Biochemist: Our starting design is an 84-residue minibinder against a flavin reductase like domain-containing protein from Methanobacterium.

The target sequence is: MKRSRYATPIFIIGTHDEEGNPNAINAILREMSCSDPQHISISIKETTSTHKNILYNEAFTVNIPSQTYIDEIDDLKIECGKHEDKFTSSGLTPVKSELVDAPYVMEFPLALECKLVNATEMGLCTSFTGEILDAKWIESSC

The starting binder is: SDYKELLKKALQAFEKIKQGGSPKSKSFAAAYFLIFEFLIVRVAKEHGLDVEKIIEDLKNAGNPEEYIRVIKEFLKEVDEKEKQ

Here is the predicted structure of the unmutated complex.
Amino acid sequence: MKRSRYATPIFIIGTHDEEGNPNAINAILREMSCSDPQHISISIKETTSTHKNILYNEAFTVNIPSQTYIDEIDDLKIECGKHEDKFTSSGLTPVKSELVDAPYVMEFPLALECKLVNATEMGLCTSFTGEILDAKWIESSC
Amino acid sequence: SDYKELLKKALQAFEKIKQGGSPKSKSFAAAYFLIFEFLIVRVAKEHGLDVEKIIEDLKNAGNPEEYIRVIKEFLKEVDEKEKQ
Repeated sequence: MKRSRYATPIFIIGTHDEEGNPNAINAILREMSCSDPQHISISIKETTSTHKNILYNEAFTVNIPSQTYIDEIDDLKIECGKHEDKFTSSGLTPVKSELVDAPYVMEFPLALECKLVNATEMGLCTSFTGEILDAKWIESSC
Repeated sequence: SDYKELLKKALQAFEKIKQGGSPKSKSFAAAYFLIFEFLIVRVAKEHGLDVEKIIEDLKNAGNPEEYIRVIKEFLKEVDEKEKQ
């Protein structure tokens, strides 16, 4: 099934800056590659902290919320445009990945850990392609 | 990591989000299709199942309900193979 027929997929991108500080923004999926190993491409505005972070650390996570958190992750709370730690302002907890230099979100059930393999500048946005190294299910205490 | 267990959990999370009905819920639910494709490929490889066949079946699903049915049938096939 083509994902564009159902809805435009949005997920939360986790990155570290040059000092190791965590950041998170929503992003739109561009394409999942059919290559082996599997890859994902995301589109990130060149003016964002996330853009700089991906280029510097060559890493990012893809995080998907449960229904419980969707209303709390309002675009205003997670949008890049303020430089505060979005994890703290949203009440989310960053966890350092053991595979890539990027955080994943403790409260979200699913995370992909990605290593940057390509960046293509397209005017105001960059298409980042990452190799998916692993996927994690994050269990919260009941 | 137990990719079969992750696929089962991801499916349950998707079904709950799909019931939300809002445009935001649909956009995050659509992101789960990326997760499903990744996990299904890994599970199929681990169990010696035809990866190209399952990917084709997912592409041919005409709606989310058929897509989920394909995943559930795949999981049944994996369970049967593990009993052998």

How does it sit?

Structural biologist: Every structure and binding outcome here is a computed prediction, with no assay behind it. The binder's second helix lies across a largely hydrophobic surface that includes the target's Ile10, Phe11, Met32, Ile64 and Leu110. Its first helix covers the target's Trp137, while its third and fourth meet the target's N-terminus. Several salt bridges accompany these contacts.

Biochemist: The binder's Tyr32, on helix 2, rests against the target's Ile64 and Leu110. If we introduce Y32R, should we expect the binder to improve?

Structural biologist: No, expect a steep decline. Arg32 finds no lasting partner, and neighbouring contacts shift. A flexible, charged side chain is probably a poor substitute for a ring against two hydrophobic residues. We keep the starting design.

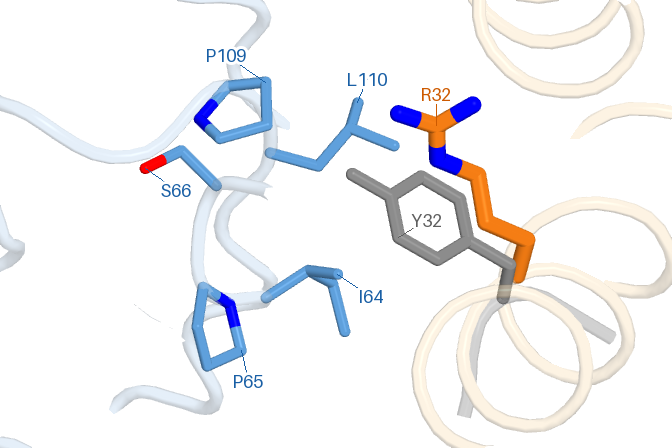
Y32R near the target's Ile64 and Leu110, with the old side chain gray, the new one orange and target residues blue. These views use one predicted model apiece and draw its polar contacts as dashes; the text counts only contacts that most of the models share.

Biochemist: Lys26, on the same binder helix, only grazes the target's Tyr6 and Ala7. What's the binding verdict on K26N?

Structural biologist: Indifferent: no real change is predicted. Asn26 just brushes the target's Ala7, so one marginal polar contact seems to replace another. Lysine stays.

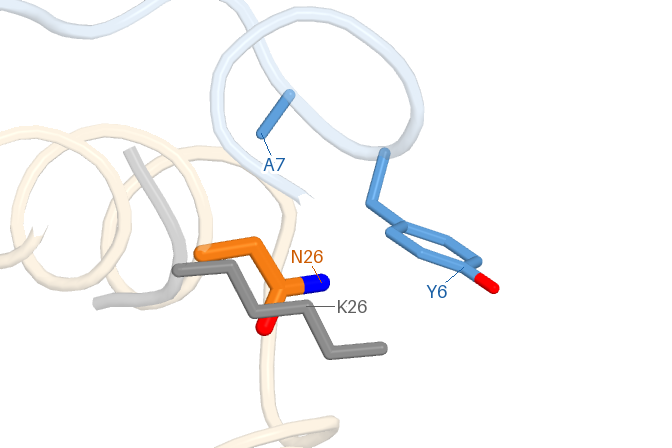
K26N beside the target's Tyr6 and Ala7.

Biochemist: The binder's Ala31, also on helix 2, sits against the target's Phe11 and Ile64. Is the binder worse after A31S?

Structural biologist: No, it is predicted to bind better. Ser31 still touches the target's Phe11 and adds a hydrogen bond to the backbone of its Ile10. The likely benefit is a hydroxyl small enough to fit while satisfying a backbone group amid hydrophobic side chains. This mutant becomes the best design so far, and we build on it.

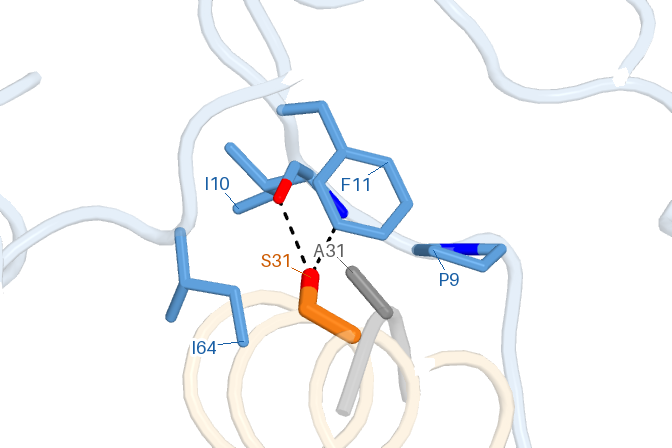
A31S among the target's Pro9, Ile10, Phe11 and Ile64.

Biochemist: On binder helix 3, Asn60 hardly reaches the target's Met1. Could you help me understand how N60E affects recognition?

Structural biologist: Predicted recognition looks essentially the same. Glu60 has no persistent contact with the target, suggesting that this side chain contributes little in either form. The mutation is set aside.

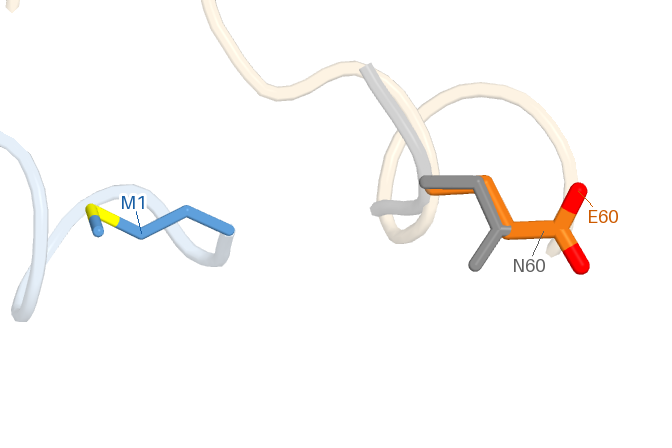
N60E near the target's Met1.

Biochemist: Back on helix 2, the binder's Leu34 meets the target's Phe11, Leu29 and Met32. Would you call the L34V mutant stronger or weaker?

Structural biologist: Neither; its modelled binding is comparable. Val34 keeps all three partners and also touches the target's Pro9. The site apparently accepts either aliphatic side chain, and leucine remains.

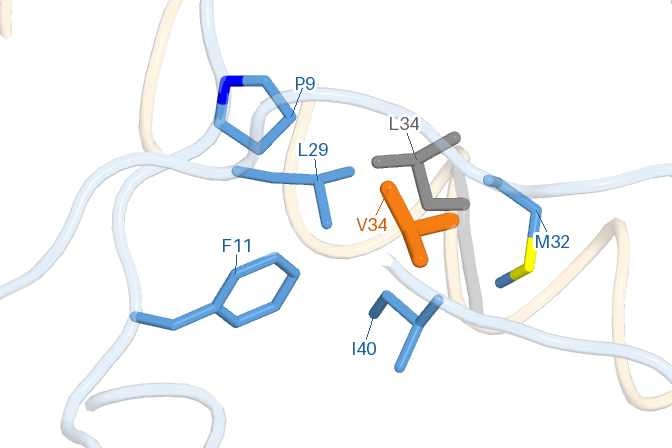
L34V with the target's Pro9, Phe11, Leu29 and Met32.

Biochemist: The binder's Ser27, early in helix 2, hydrogen-bonds to the backbone of the target's Thr8. It also lies against the target's Ile10, with a hydrogen bond between their backbones. Should we expect S27Q to improve things?

Structural biologist: No, expect no meaningful change. Gln27 keeps a bond to Thr8 and lies along the target's Thr8, Pro9 and Ile10, though the backbone bond with Ile10 goes. The gains and losses may simply cancel, so we stay with serine.

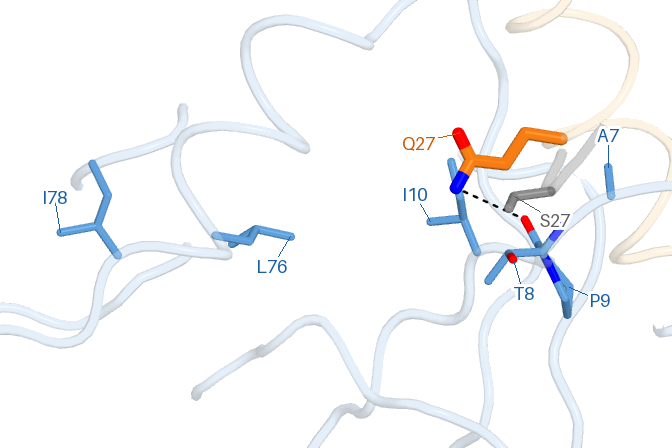
S27Q alongside the target's Thr8, Pro9 and Ile10.

Biochemist: And the verdict on S27W, replacing that same serine bonded to the target's Thr8 and Ile10?

Structural biologist: Unfavorable: much weaker predicted binding. Trp27 reaches the target's Ala7, Thr8, Ile10 and Ile78, but both hydrogen bonds disappear. I infer that a rigid, bulky ring suits this loop poorly, and that wider contact cannot repay the lost bonds.

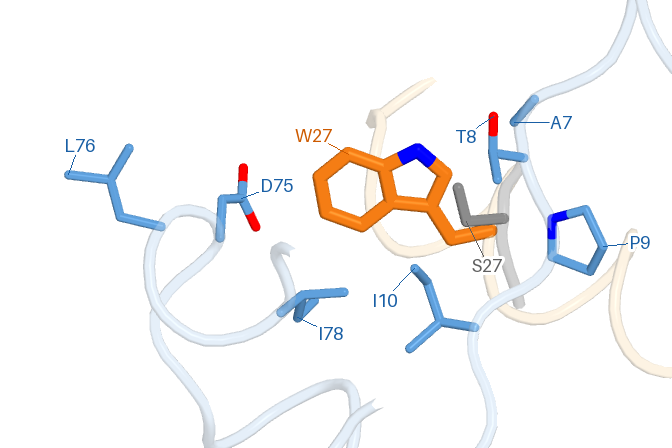
S27W with the target's Ala7, Thr8, Ile10 and Ile78.

Biochemist: The binder's Ile35, midway along helix 2, nestles among the target's Phe11, Ile64, Leu110 and Leu112. Is the I35L mutant worse than the best design so far?

Structural biologist: Yes, it is computed to bind worse. Of those partners, Leu35 retains only Ile64 and Leu110. Leucine is the same size but branches farther from the backbone, which probably fits this hollow less well. We retain isoleucine.

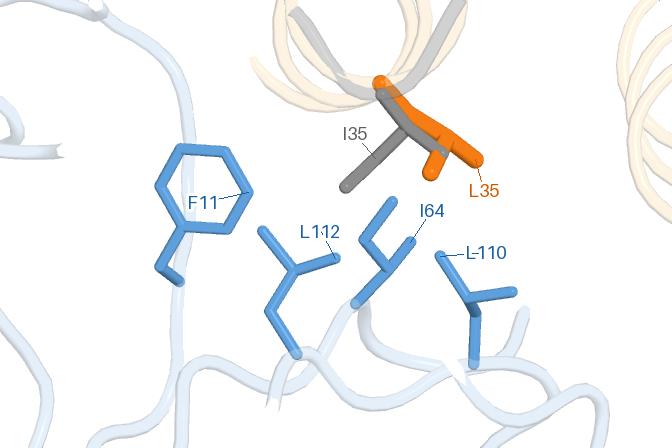
I35L among the target's Phe11, Ile64, Leu110 and Leu112.

Biochemist: Ala30, on binder helix 2, lies against the target's Ala7 and Pro9. What does A30Q do to recognition?

Structural biologist: Recognition suffers badly in the prediction. Gln30 touches the same two residues, so its contacts alone don't explain the drop. Perhaps a long polar side chain is hard to accommodate so close to the target's loop. Alanine stays.

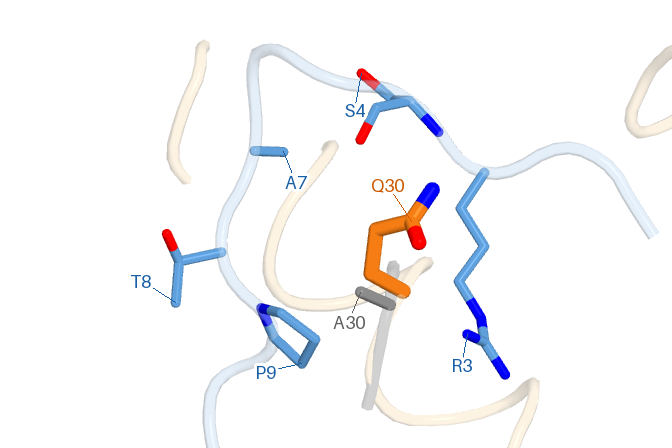
A30Q near the target's Ala7, Thr8 and Pro9.

Biochemist: Return to the binder's Ser27 and its hydrogen bonds with the target's Thr8 and Ile10. Would S27Y give a stronger or weaker binder?

Structural biologist: Weaker, by prediction. Tyr27 leans on the target's Ala7, Thr8 and Ile10 but makes neither bond. As with tryptophan, a ring appears to cost the polar pairing with this loop, although the penalty is smaller.

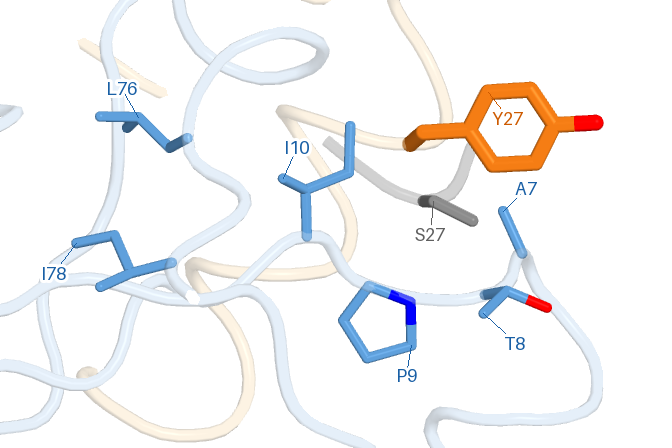
S27Y beside the target's Ala7, Thr8 and Ile10.

Biochemist: In the best design so far, which still carries only A31S, Lys26 rests on the target's Tyr6. If we introduce K26L, should we expect improvement?

Structural biologist: No, expect a decline. Leu26 only skims the target's Tyr6 and Ala7. Asparagine also makes little contact, without a penalty in the starting design, so lost packing is an incomplete explanation. This edge position may prefer a polar residue.

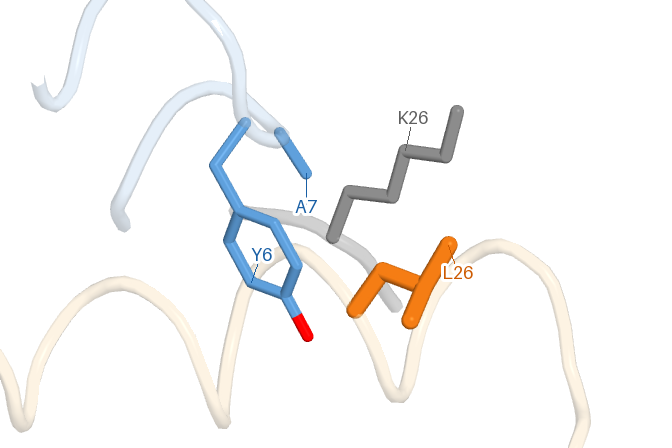
K26L next to the target's Tyr6 and Ala7.

Biochemist: Phe33, on binder helix 2, also contacts the target's Tyr6. What's the binding verdict on F33S?

Structural biologist: Unfavorable: binding is expected to weaken. Ser33 holds no stable contact, and the binder's Lys26 loses touch with Tyr6 too. Serine is presumably too short to replace the contact between two aromatic rings, so phenylalanine remains.

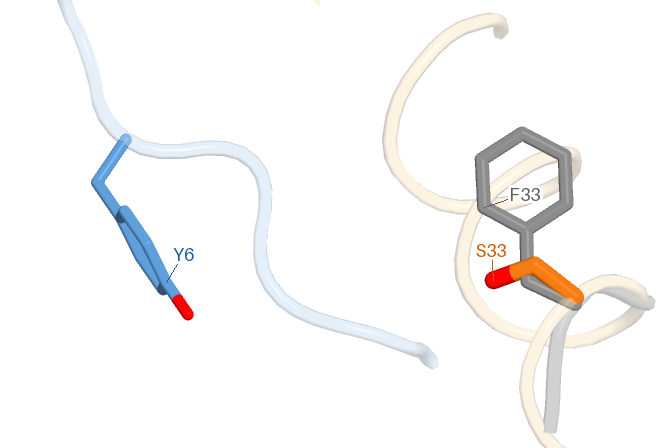
F33S with the target's Tyr6.

Biochemist: On helix 1, the binder's Lys9 lies against the target's Trp137 and forms a salt bridge with its Glu139. Is the binder worse after K9E?

Structural biologist: Yes, it is predicted to bind far worse. Glu9 still touches Trp137, but the salt bridge is gone. Placing a negative charge near the target's Glu139 probably turns attraction into repulsion. We keep lysine.

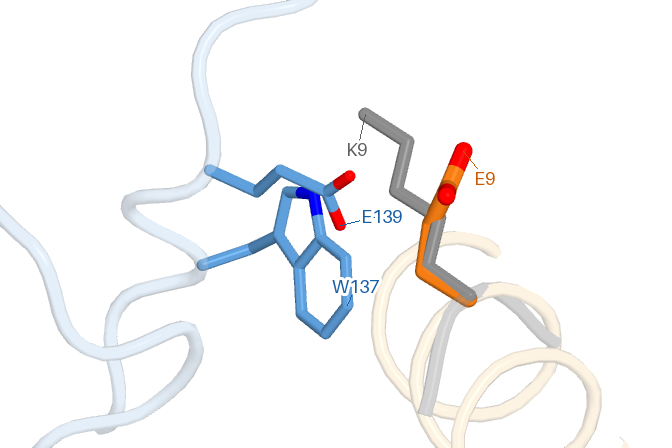
K9E beside the target's Trp137 and Glu139.

Biochemist: Lys59, on binder helix 3, makes only glancing contact with the target's Arg3. How does K59R affect recognition?

Structural biologist: It looks essentially the same in the model. Arg59 preserves the charge and settles on no target residue, so there seems little to gain or lose. We don't carry it forward.

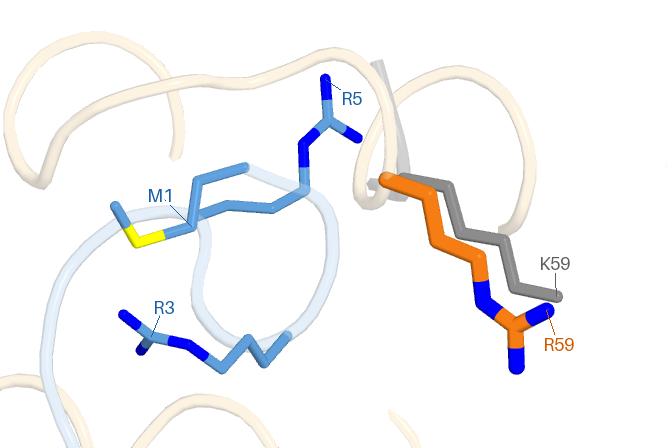
K59R near the target's Met1, Arg3 and Arg5.

Biochemist: The binder's Phe38, farther along helix 2, touches the target's Met32, Gln38, Leu112, Ile132 and Ala135. With F38I, would you call the result stronger or weaker?

Structural biologist: Stronger, according to the prediction. Ile38 keeps contact with the target's Met32 and Ile132, and its backbone hydrogen-bonds to the target's Gln38. It has fewer partners, but a more compact hydrophobic side chain may let the helix settle and make that bond. F38I joins A31S in the best design so far.

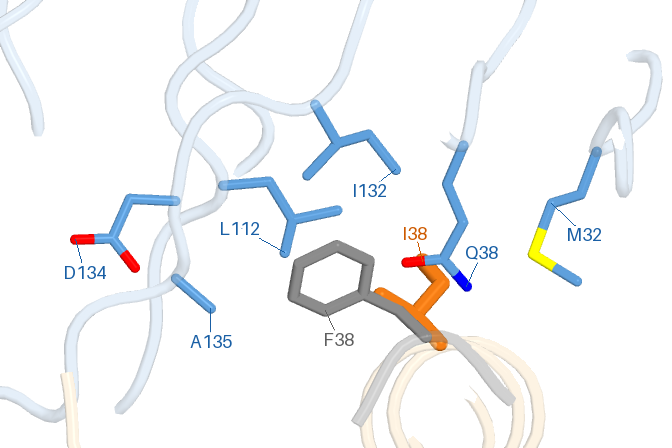
F38I among the target's Met32, Gln38, Leu112, Ile132 and Ala135.

Biochemist: In that design, the binder's Ser27 bonds to the backbone of the target's Thr8 and touches its Ile10. Should we expect S27R to improve binding?

Structural biologist: No, expect no meaningful change. Arg27 preserves the hydrogen bond and rests against both residues. Like glutamine, it seems flexible enough to fit while still pairing with the backbone, so length alone is probably no obstacle here. Serine stays.

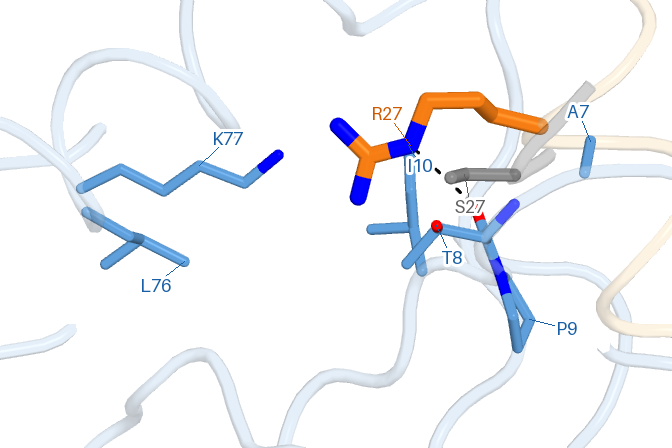
S27R alongside the target's Thr8 and Ile10.

Biochemist: The binder's Tyr32 now rests on the target's Ile64. What's the verdict on Y32I?

Structural biologist: Unfavorable: computed binding is far weaker. Ile32 scarcely reaches Ile64, and contacts elsewhere slip, including that between the binder's Ile38 and the target's Met32. Taken with the arginine mutant, this suggests that neither length nor hydrophobicity alone replaces tyrosine's broad ring.

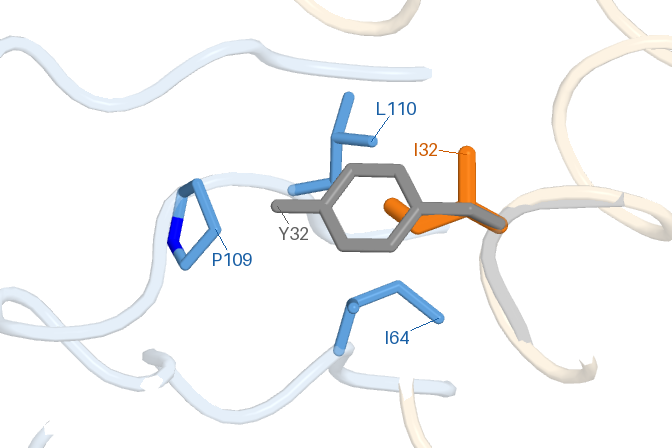
Y32I near the target's Ile64, Pro109 and Leu110.

Biochemist: Which design comes out best overall?

Structural biologist: The one carrying A31S and F38I. It is predicted to bind far better than the start, and its interface is modelled with confidence.

Its sequence is: SDYKELLKKALQAFEKIKQGGSPKSKSFAASYFLIFEILIVRVAKEHGLDVEKIIEDLKNAGNPEEYIRVIKEFLKEVDEKEKQ

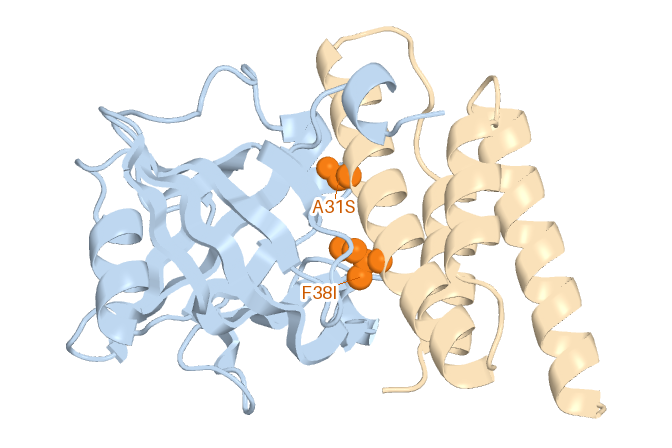
The whole final complex, with the target pale blue, the binder pale orange and the changed side chains, Ser31 and Ile38, as orange spheres.

Biochemist: So what does this target want from a binder?

Structural biologist: The predictions favor a helix with closely fitted hydrophobic side chains. That means the binder's Tyr32 against the target's Ile64, Phe33 against the target's Tyr6, and Ile35 among the target's Ile64, Leu110 and Leu112. Binder position 38 does better with isoleucine than phenylalanine, while position 34 accepts leucine or valine.

They also favor hydrogen bonds to the target's backbone at Thr8 and Ile10. On the binder, those come from serine or a flexible polar residue at 27 and serine at 31, with a small alanine at 30 between them. The binder's Lys9 supplies a positive charge opposite the target's Glu139, whereas the side chains tried at binder positions 59 and 60 make little difference.

The binder changes they disfavor are a negative charge at 9, leucine at 26 or 35, aromatic rings at 27, glutamine at 30, and loss of the rings at 32 or 33.